# Fitting an antibody to the pyocin activator PrtN

The chemical problem was a surface of helices and loops on which charged, polar and nonpolar groups lay side by side. Covering such a site displaces water, which is favorable around hydrocarbon but costly for any polar group left without a partner. The target was the pyocin activator protein PrtN from Gammaproteobacteria, and the binder was an antibody Fv. Every structure here was a computed model, and every outcome was predicted from those models rather than measured.

The target sequence: MTGRTARNTNNLLSTKAMLAGMFGMKPCIPLDEIATEFLDISIKTAQRKARLNELPFPTFRLGISQKSPWYVNLDDLAIYIDERSSSARKAWQRAMI

The starting design: VH: QVQLVQSGAEVKKPGASVKVSCKAFGYTFTDYHIHWVRQAPGQGLEWVGWIDAEYGDTRYAQKFQGRVTMTRDTSISTAYMELSRLRSDDTAVYYCARSLGGQPLGIASWGQGTMVTVSS VL: DIQMTQSPSSVSASVGDRVTIACQASQYIVNQLNWYQQRPGKAPQLLIYKASSLHSGVPSRFSGSGSGTDFTLTINSLQPEDFATYYCQQGYIGILTFGGGTKLEIK

This is the structural model for those sequences.
């Protein structure tokens, strides 16, 4: 199996750096910006899941209003990505043995 | 300042239903979730479920799925829990409690509890 | 469901002692772990949220630590009013689960 040179064992620092580049070096990422690409759900579905605490990572609002935007900490999103990647690698390795 | 006031103690026979009320004071009712937690005599805490006060969405512990119904009336800032097909092991103190924040992650403010006794 | 294992189930200690209570989650929950105190005959009260944040009005002798699956509550310089049962609770995704509780008895 070969791929990109950057297909090393995934680590949290590398994933954080890439996410920071994608989202303007902010520690908090608006949930609306990741709903479709990272979660494959509509923005409205993502917002409902956040309110119900059913997303696969912690979410929060910076304001106190039910209308305040939802955010995810960049670190928590990076952890989620790394865990999904690790799980996929394990499944792929098991199928190749 | 935040206060949850529950309805009074209930004595029921096996097979009956009970509906406990929880009236909220001192905060905007629709900004939070209401949890229900029970405690049998001498036992630990057992989460029953929560309701989103604004939208009415509910989630129940698997053990109670099919027997519990949580509702609310936003016009009087009141949440309700109804438990059906009661058994003697449903005897417990039932607490309502407000979520810590706008998500149902944790619990900050607790009601005084409602004793429900199920006896044959 | 995520299961929470608390240990010990009970502990006896003297005033002034340092007591540590452990809580283990059956899966990764980041820091979504809360601690509650329940004095006899009373409703539970929140002590610590998000593993380590003290709730308003809680004495500083209480502290929480841990992340992932292993969490601890520590009481430094135990006081007579700390006789109570302590519960951990996870709130990671969708539902809540309490640990079995730890009864703290003061000698």
């Amino acid at each position: 199996m070969t791929g990109r040179t950057a297909r090393n064992t995934n680590n949290l620092l590398s994933t954080k750096a890439m996410l920071a580049g994608m989202f303007g070096m902010k520690p908090c990422i608006p949930l609306d910006e990741i709903a479709t690409e990272f979660l494959d759900i509509s923005i409205k579905t993502a917002q409902r899941k956040a309110r119900l605490n059913e997303l696969p990572f912690p979410t929060f609002r910076l304001g106190i209003s039910q209308k305040s935007p939802w955010y995810v900490n960049l670190d928590d999103l990076a952890i989620y990505i790394d865990e999904r990647s690790s799980s996929a690698r394990k499944a792929w390795q098991r199928a190749m043995i | 300042q935040v206060q949850l006031v529950q309805s009074g103690a209930e004595v029921k026979k096996p097979g009956a239903s009970v509906k406990v009320s929880c009236k909220a004071f001192g905060y905007t009712f629709t900004d939070y979730h209401i949890h229900w937690v029970r405690q049998a005599p001498g036992q630990g805490l057992e989460w029953v479920g929560w309701i989103d006060a604004e939208y009415g969405d509910t989630r129940y512990a698997q053990k109670f799925q099919g027997r519990v119904t949580m509702t609310r009336d936003t016009s009087i800032s009141t949440a309700y829990m109804e438990l059906s097909r009661l058994r003697s092991d449903d005897t417990a103190v039932y607490y309502c409690a407000r979520s810590l924040g706008g998500q149902p992650l944790g619990i900050a403010s607790w009601g005084q509890g409602t004793m429900v006794t199920v006896s044959s | 469901d995520i299961q929470m294992t608390q240990s010990p189930s009970s502990v006896s200690a003297s005033v002034g002692d340092r007591v540590t209570i452990a809580c283990q989650a059956s899966q990764y929950i980041v820091n979504q772990l809360n601690w509650y105190q329940q004095r006899p005959g009373k409703a539970p009260q929140l002590l610590i949220y998000k593993a380590s944040s003290l709730h308003s009005g809680v004495p500083s002798r209480f502290s929480g630590s841990g992340s992932g699956t292993d969490f601890t509550l520590t009481i430094n310089s135990l006081q007579p009013e700390d006789f109570a049962t302590y519960y951990c609770q996870q709130g990671y995704i969708g539902i809540l689960t309490f640990g079995g509780g730890t009864k703290l008895e003061i000698k």

Numbering ran sequentially along each chain, not by an antibody scheme. Residues marked heavy or light belong to the binder. Each step was made on the best design so far and compared with it.

## Light isoleucine 93 to glycine

Glycine at light 93, in CDR-L3, scored below the starting design. It removed a branched side chain and may have loosened the loop, but neither design could be placed reliably on the target, so no contact explained the result.

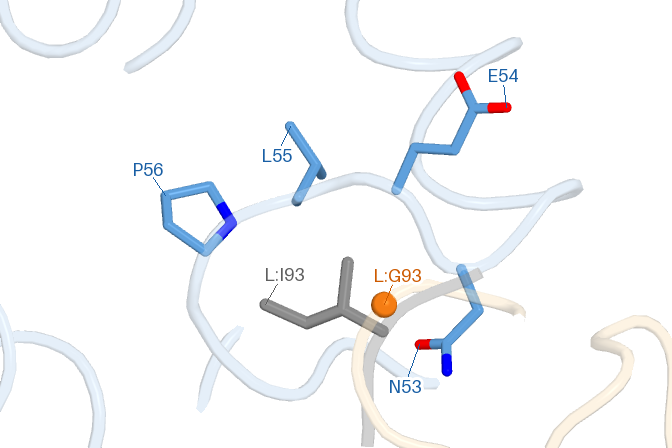
Light isoleucine 93 to glycine, with the old side chain in gray, the new residue in orange and target Asn53 through Pro56 in blue. Dashes in these pictures mark polar contacts in a single prediction; some don't hold up in repeat predictions, and the text doesn't count them.

## Heavy histidine 33 to phenylalanine, aspartate 52 to glutamate and glutamine 103 to serine

These changes, one in each heavy CDR, together made a poorer predicted binder. A ring lost its polarity, an acid grew longer and an amide gave way to a small hydroxyl. The complex remained uncertain, and no single change could be blamed.

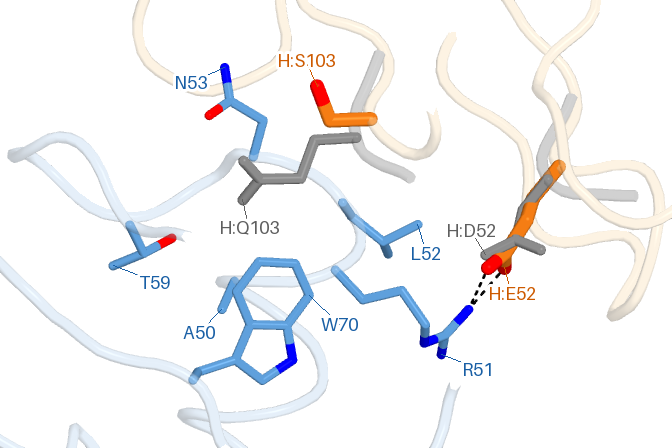
Heavy glutamine 103 to serine and aspartate 52 to glutamate, with target Ala50 through Asn53, Thr59 and Trp70.

## Heavy proline 104 to methionine, light valine 30 to isoleucine and light glycine 94 to alanine

This combination was expected to hurt. Replacing proline in CDR-H3 and glycine in CDR-L3 could have reshaped those loops, while CDR-L1 gained a little bulk, but the models offered no dependable contacts to check.

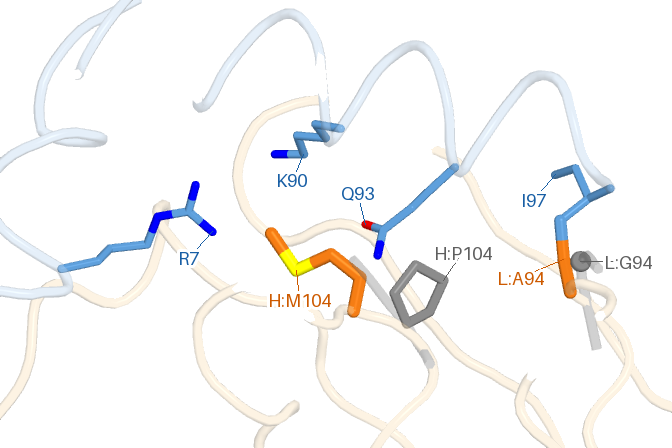
Heavy proline 104 to methionine and light glycine 94 to alanine, with the old binder overlaid on the new pose beside target Arg7, Lys90, Gln93 and Ile97.

## Light isoleucine 93 to asparagine

With asparagine at light 93, the antibody was expected to be a weaker binder. A polar amide replaced a hydrocarbon of similar size. How either met the target was unresolved.

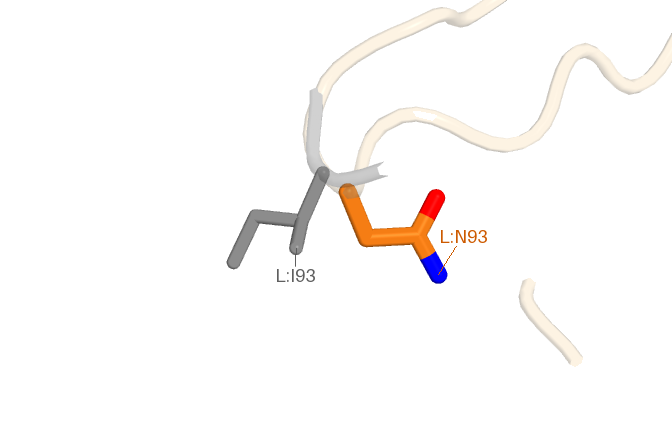
Light isoleucine 93 to asparagine, with the old binder overlaid on the new pose and no target residue near enough to draw.

## Heavy aspartate 31 to proline, tyrosine 55 to proline and proline 104 to leucine

Together, these changes scored below the start. Proline restricts the backbone, and here it entered CDR-H1 and CDR-H2 while leaving CDR-H3. Altered loop shapes were a possible cause, though no trustworthy complex emerged to confirm it.

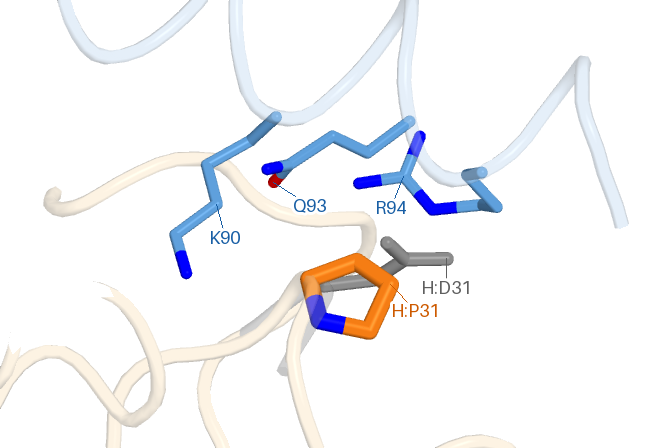
Heavy aspartate 31 to proline, with the old binder superimposed on the new pose beside target Lys90, Gln93 and Arg94.

## Heavy histidine 33 to phenylalanine, heavy glutamine 103 to arginine and light isoleucine 93 to glycine

This trio gave a poorer predicted binder. It put a nonpolar ring in CDR-H1, added a positive charge to CDR-H3 and stripped a side chain from CDR-L3. Their effects could not be separated, and the antibody's placement stayed in doubt.

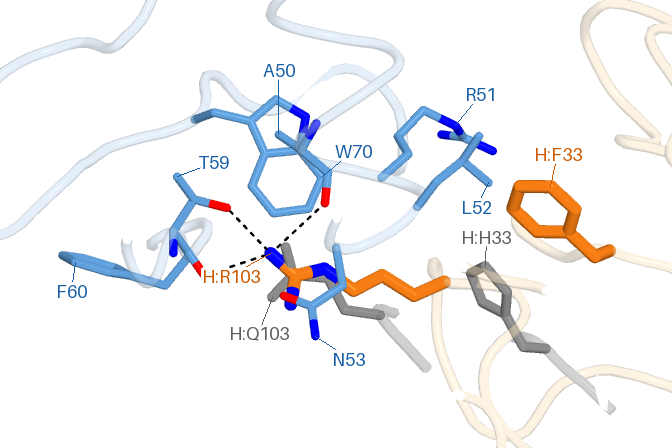
Heavy glutamine 103 to arginine and histidine 33 to phenylalanine, with target Ala50 through Asn53, Thr59, Phe60 and Trp70.

## Heavy aspartate 31 to threonine, aspartate 57 to proline and arginine 59 to asparagine

The design carrying these changes was expected to be a weaker binder. All three removed charges from CDR-H1 or CDR-H2, but the models were too uncertain to show whether any charge pairing was lost.

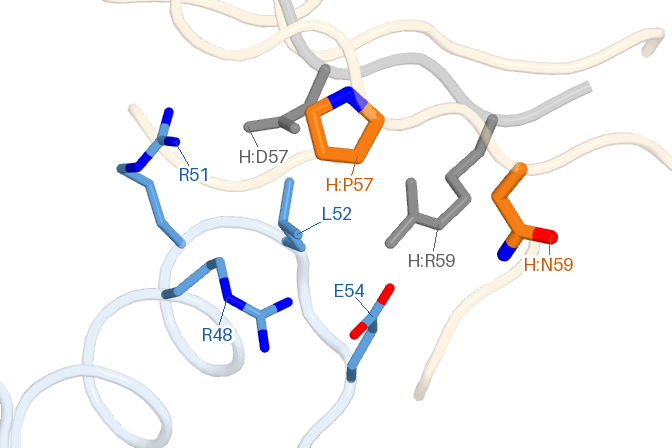
Heavy aspartate 57 to proline and arginine 59 to asparagine, with target Arg48, Arg51, Leu52 and Glu54.

## Heavy tyrosine 32 to asparagine

Asparagine at heavy 32 was expected to hurt. The aromatic ring it replaced may have supported CDR-H1, although without a settled complex that remained a guess.

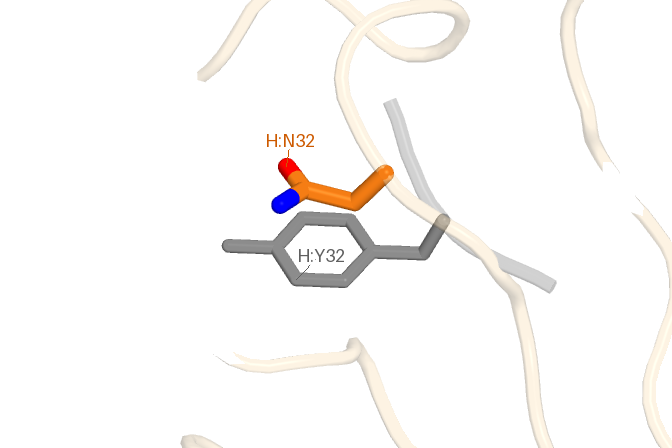
Heavy tyrosine 32 to asparagine, with no target residue close enough to appear.

## Light tyrosine 92 to lysine

Lysine at light 92 scored below the start. CDR-L3 exchanged a broad ring for a flexible, positively charged chain. Again, there were no reliable contacts to explain the outcome.

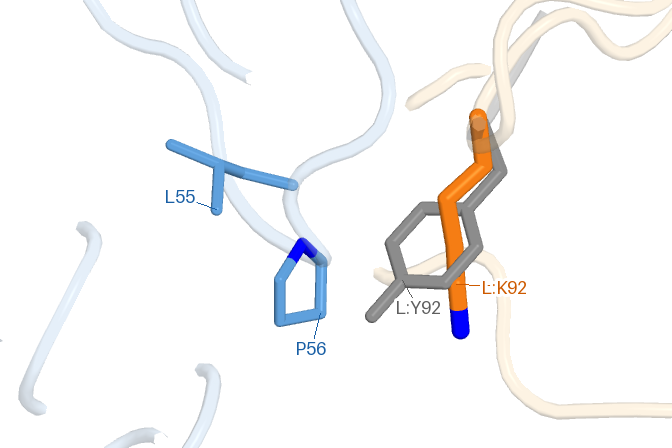
Light tyrosine 92 to lysine, with the old binder overlaid on the new pose beside target Leu55 and Pro56.

## Heavy glutamate 54 to asparagine, heavy tyrosine 55 to histidine and light glycine 91 to glutamate

This set scored about level with the start, which remained the best design so far.

Unlike the start, however, the variant had an interpretable interface. In CDR-H2, heavy His55 lay against target Arg51 and hydrogen-bonded to it, while heavy Asn54 grazed target Gln66. In CDR-L3, light Glu91 made a backbone hydrogen bond to target Asn53. A clearer model did not in itself mean stronger predicted binding.

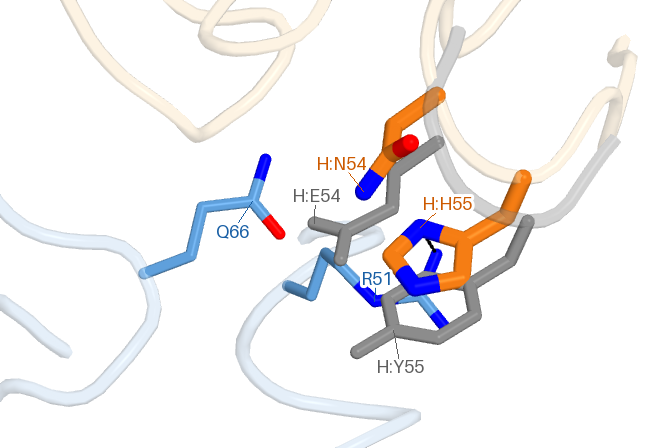
Heavy tyrosine 55 to histidine and glutamate 54 to asparagine, with target Arg51 and Gln66.

## Light isoleucine 93 to methionine

Methionine at light 93 was expected to help, and it was carried forward.

Whereas the isoleucine design had no settled position, light Met93 rested along the target loop at Glu54, Leu55 and Pro56. Glycine and asparagine had both fared worse than isoleucine here. Taken together, the variants suggested that this position needed nonpolar bulk, and that a long, flexible side chain followed the loop better than a branched one.

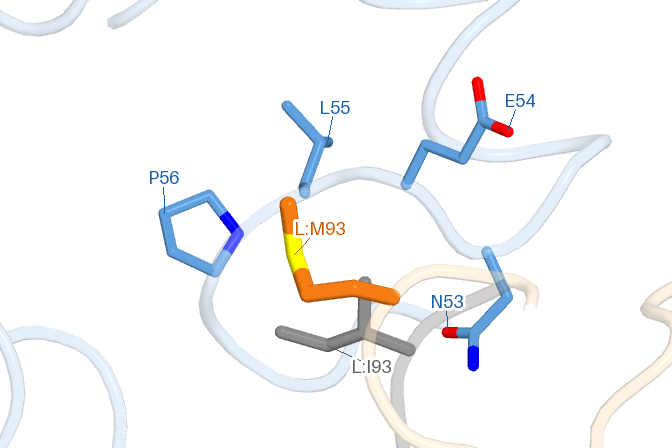
Light isoleucine 93 to methionine, with target Asn53, Glu54, Leu55 and Pro56.

## Heavy histidine 33 to phenylalanine

Phenylalanine at heavy 33 made a better predicted binder and joined light Met93 in the best design so far.

The histidine had leaned on target Arg51 and hydrogen-bonded to its backbone. Phenylalanine gave up that bond but covered both Arg51 and Leu52 on the target helix, so the wider nonpolar contact probably outweighed the loss. The same change had appeared in two poorer combinations, both lacking light Met93. Those results had evidently been a poor guide to this one residue.

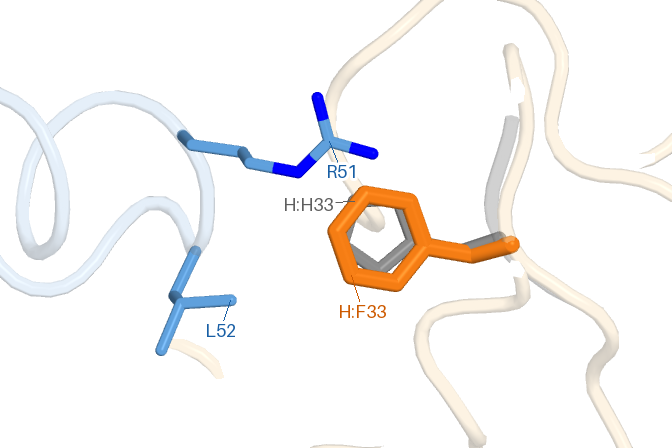
Heavy histidine 33 to phenylalanine, with target Arg51 and Leu52.

## Heavy aspartate 31 to glutamine

Glutamine at heavy 31 left predicted binding about the same and was not kept.

The aspartate, in CDR-H1, had sat against target Gln66, hydrogen-bonding through both backbone and side chain. Glutamine only brushed that residue. Those bonds apparently contributed little overall, perhaps because water could replace them.

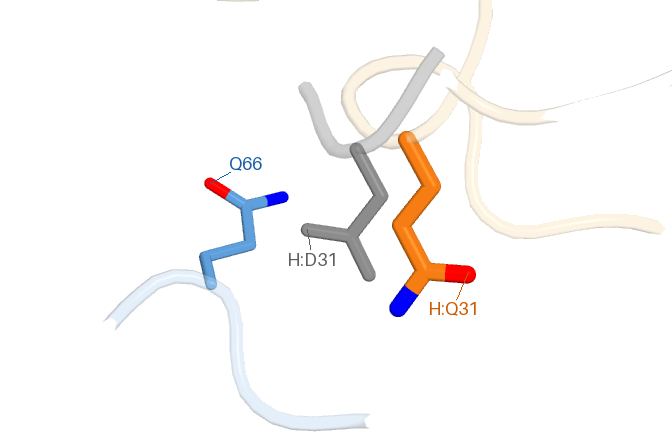
Heavy aspartate 31 to glutamine, with target Gln66.

## Heavy aspartate 52 to asparagine

With asparagine at heavy 52, the design was expected to be a far weaker binder, so aspartate stayed.

That CDR-H2 aspartate had formed a salt bridge with target Arg51. Asparagine offered nearly the same shape without the charge, and the antibody could no longer be placed with confidence. The charge pair seemed to anchor the interface.

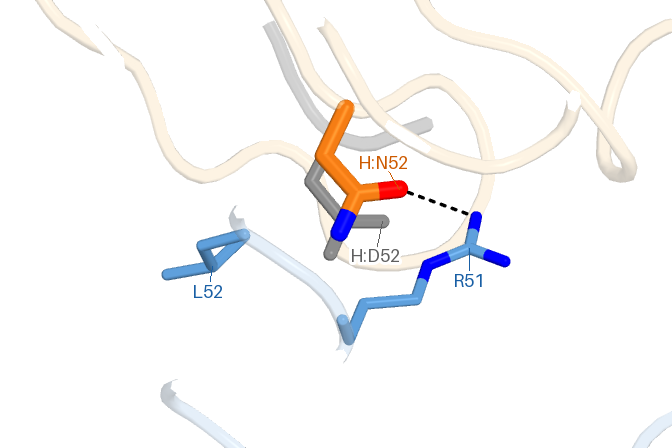
Heavy aspartate 52 to asparagine, with target Arg51 and Leu52.

## Heavy aspartate 52 to glutamate

Glutamate at heavy 52 scored roughly even with the best design so far and was not carried forward.

The longer acid preserved the salt bridge and also pressed against target Arg51. Nearby, heavy Asp57 gained a salt bridge to that arginine, while heavy Phe33 lost its packing against it, and these shifts may have offset each other. Set beside asparagine, the result implied that charge mattered more than length.

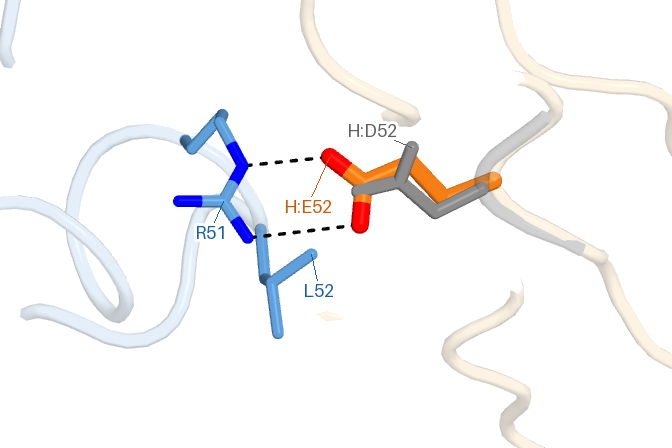
Heavy aspartate 52 to glutamate, with target Arg51 and Leu52.

## Heavy threonine 30 to isoleucine

Isoleucine at heavy 30 was expected neither to help nor to hurt, and threonine stayed.

The threonine had only skimmed target Arg51 and Gln66, and isoleucine made glancing contact with Arg51 alone. This CDR-H1 position was probably too peripheral for added hydrocarbon to matter.

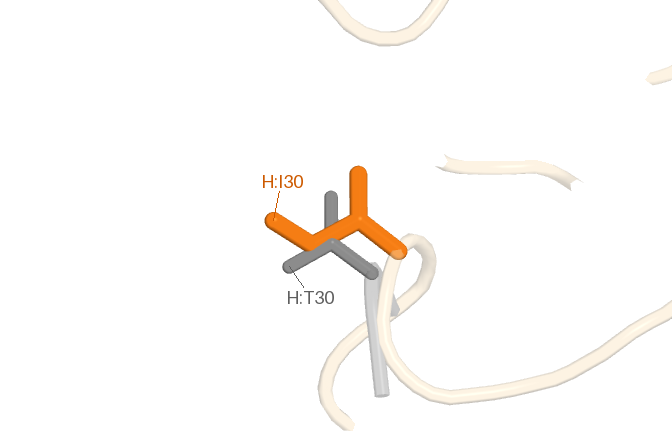
Heavy threonine 30 to isoleucine, with no target residue near enough to draw.

## Heavy aspartate 57 to glutamate, light valine 30 to phenylalanine and light glutamine 32 to glutamate

These changes together scored above the best design so far, and all three were kept.

In CDR-L1, light Val30 had contacted only target Pro58. The larger phenylalanine spread across target Phe57 and Pro58 and reached Asp76 and Ile79 on a helix. Light Glu32 retained the glutamine's hydrogen bond to target Asn53 and added contact with Pro58. In CDR-H2, heavy Glu57 kept the salt bridge to target Arg48 but lost the aspartate's contact with Leu52.

Unchanged residues adjusted too: heavy Gln103 settled against target Asn53, and light Tyr28 shifted from target Glu83 to Ile79. Broader coverage of a largely nonpolar patch was a plausible reason for the gain, but no variant isolated any of the three changes.

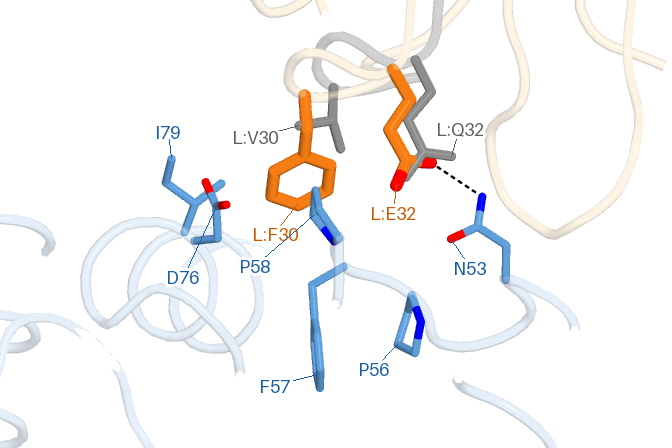
Light valine 30 to phenylalanine and glutamine 32 to glutamate, with target Asn53, Pro56, Phe57, Pro58, Asp76 and Ile79.

## What the predictions favored

The best design overall combined heavy Phe33 and Glu57 with light Phe30, Glu32 and Met93. It was expected to be a far stronger binder than the start, and its interface was modeled with confidence.

Its sequence: VH: QVQLVQSGAEVKKPGASVKVSCKAFGYTFTDYFIHWVRQAPGQGLEWVGWIDAEYGETRYAQKFQGRVTMTRDTSISTAYMELSRLRSDDTAVYYCARSLGGQPLGIASWGQGTMVTVSS VL: DIQMTQSPSSVSASVGDRVTIACQASQYIFNELNWYQQRPGKAPQLLIYKASSLHSGVPSRFSGSGSGTDFTLTINSLQPEDFATYYCQQGYMGILTFGGGTKLEIK

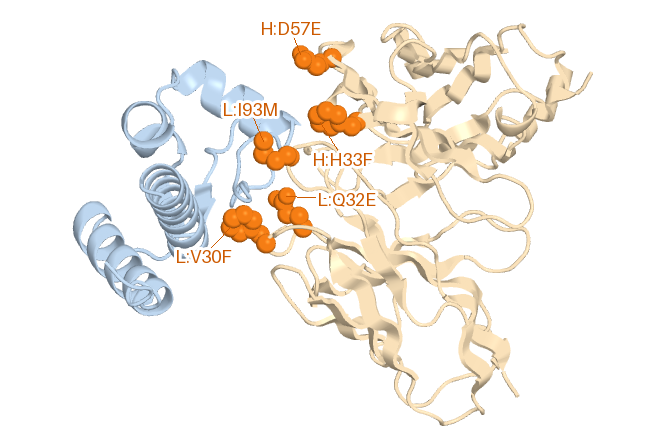
The whole final complex, with the target in pale blue, the binder in pale orange and the side chains that differ from the start as orange spheres.

Around the target's helical arginines, the predictions favored acids and aromatic rings. Heavy Asp52 and Glu54 paired with target Arg51, and heavy Glu57 with target Arg48. Heavy Phe33, Trp50 and Tyr55 between them covered target Arg51 and Leu52, while heavy Arg59 supplied the opposite charge for target Glu54.

Along the adjoining loop, the favored design combined packing with hydrogen bonds. Light Met93, Tyr92 and Phe30 covered target Glu54 through Pro58. Light Glu32 and the backbones of light Gly91 and Gly94 bonded to target Asn53, and heavy Gln103 bonded to target Thr59 and the backbone of Ala50.

The clearest predicted preferences were a negative charge at heavy 52, a nonpolar ring at heavy 33 and a long, flexible, nonpolar side chain at light 93. A ring at light 30 was supported only as part of a group, and the changes tried alone at heavy 30 and 31 made little difference. With less structural evidence, the predictions argued against glycine or asparagine at light 93, asparagine at heavy 32 and lysine at light 92. Above all, they argued against neutralizing the acid at heavy 52.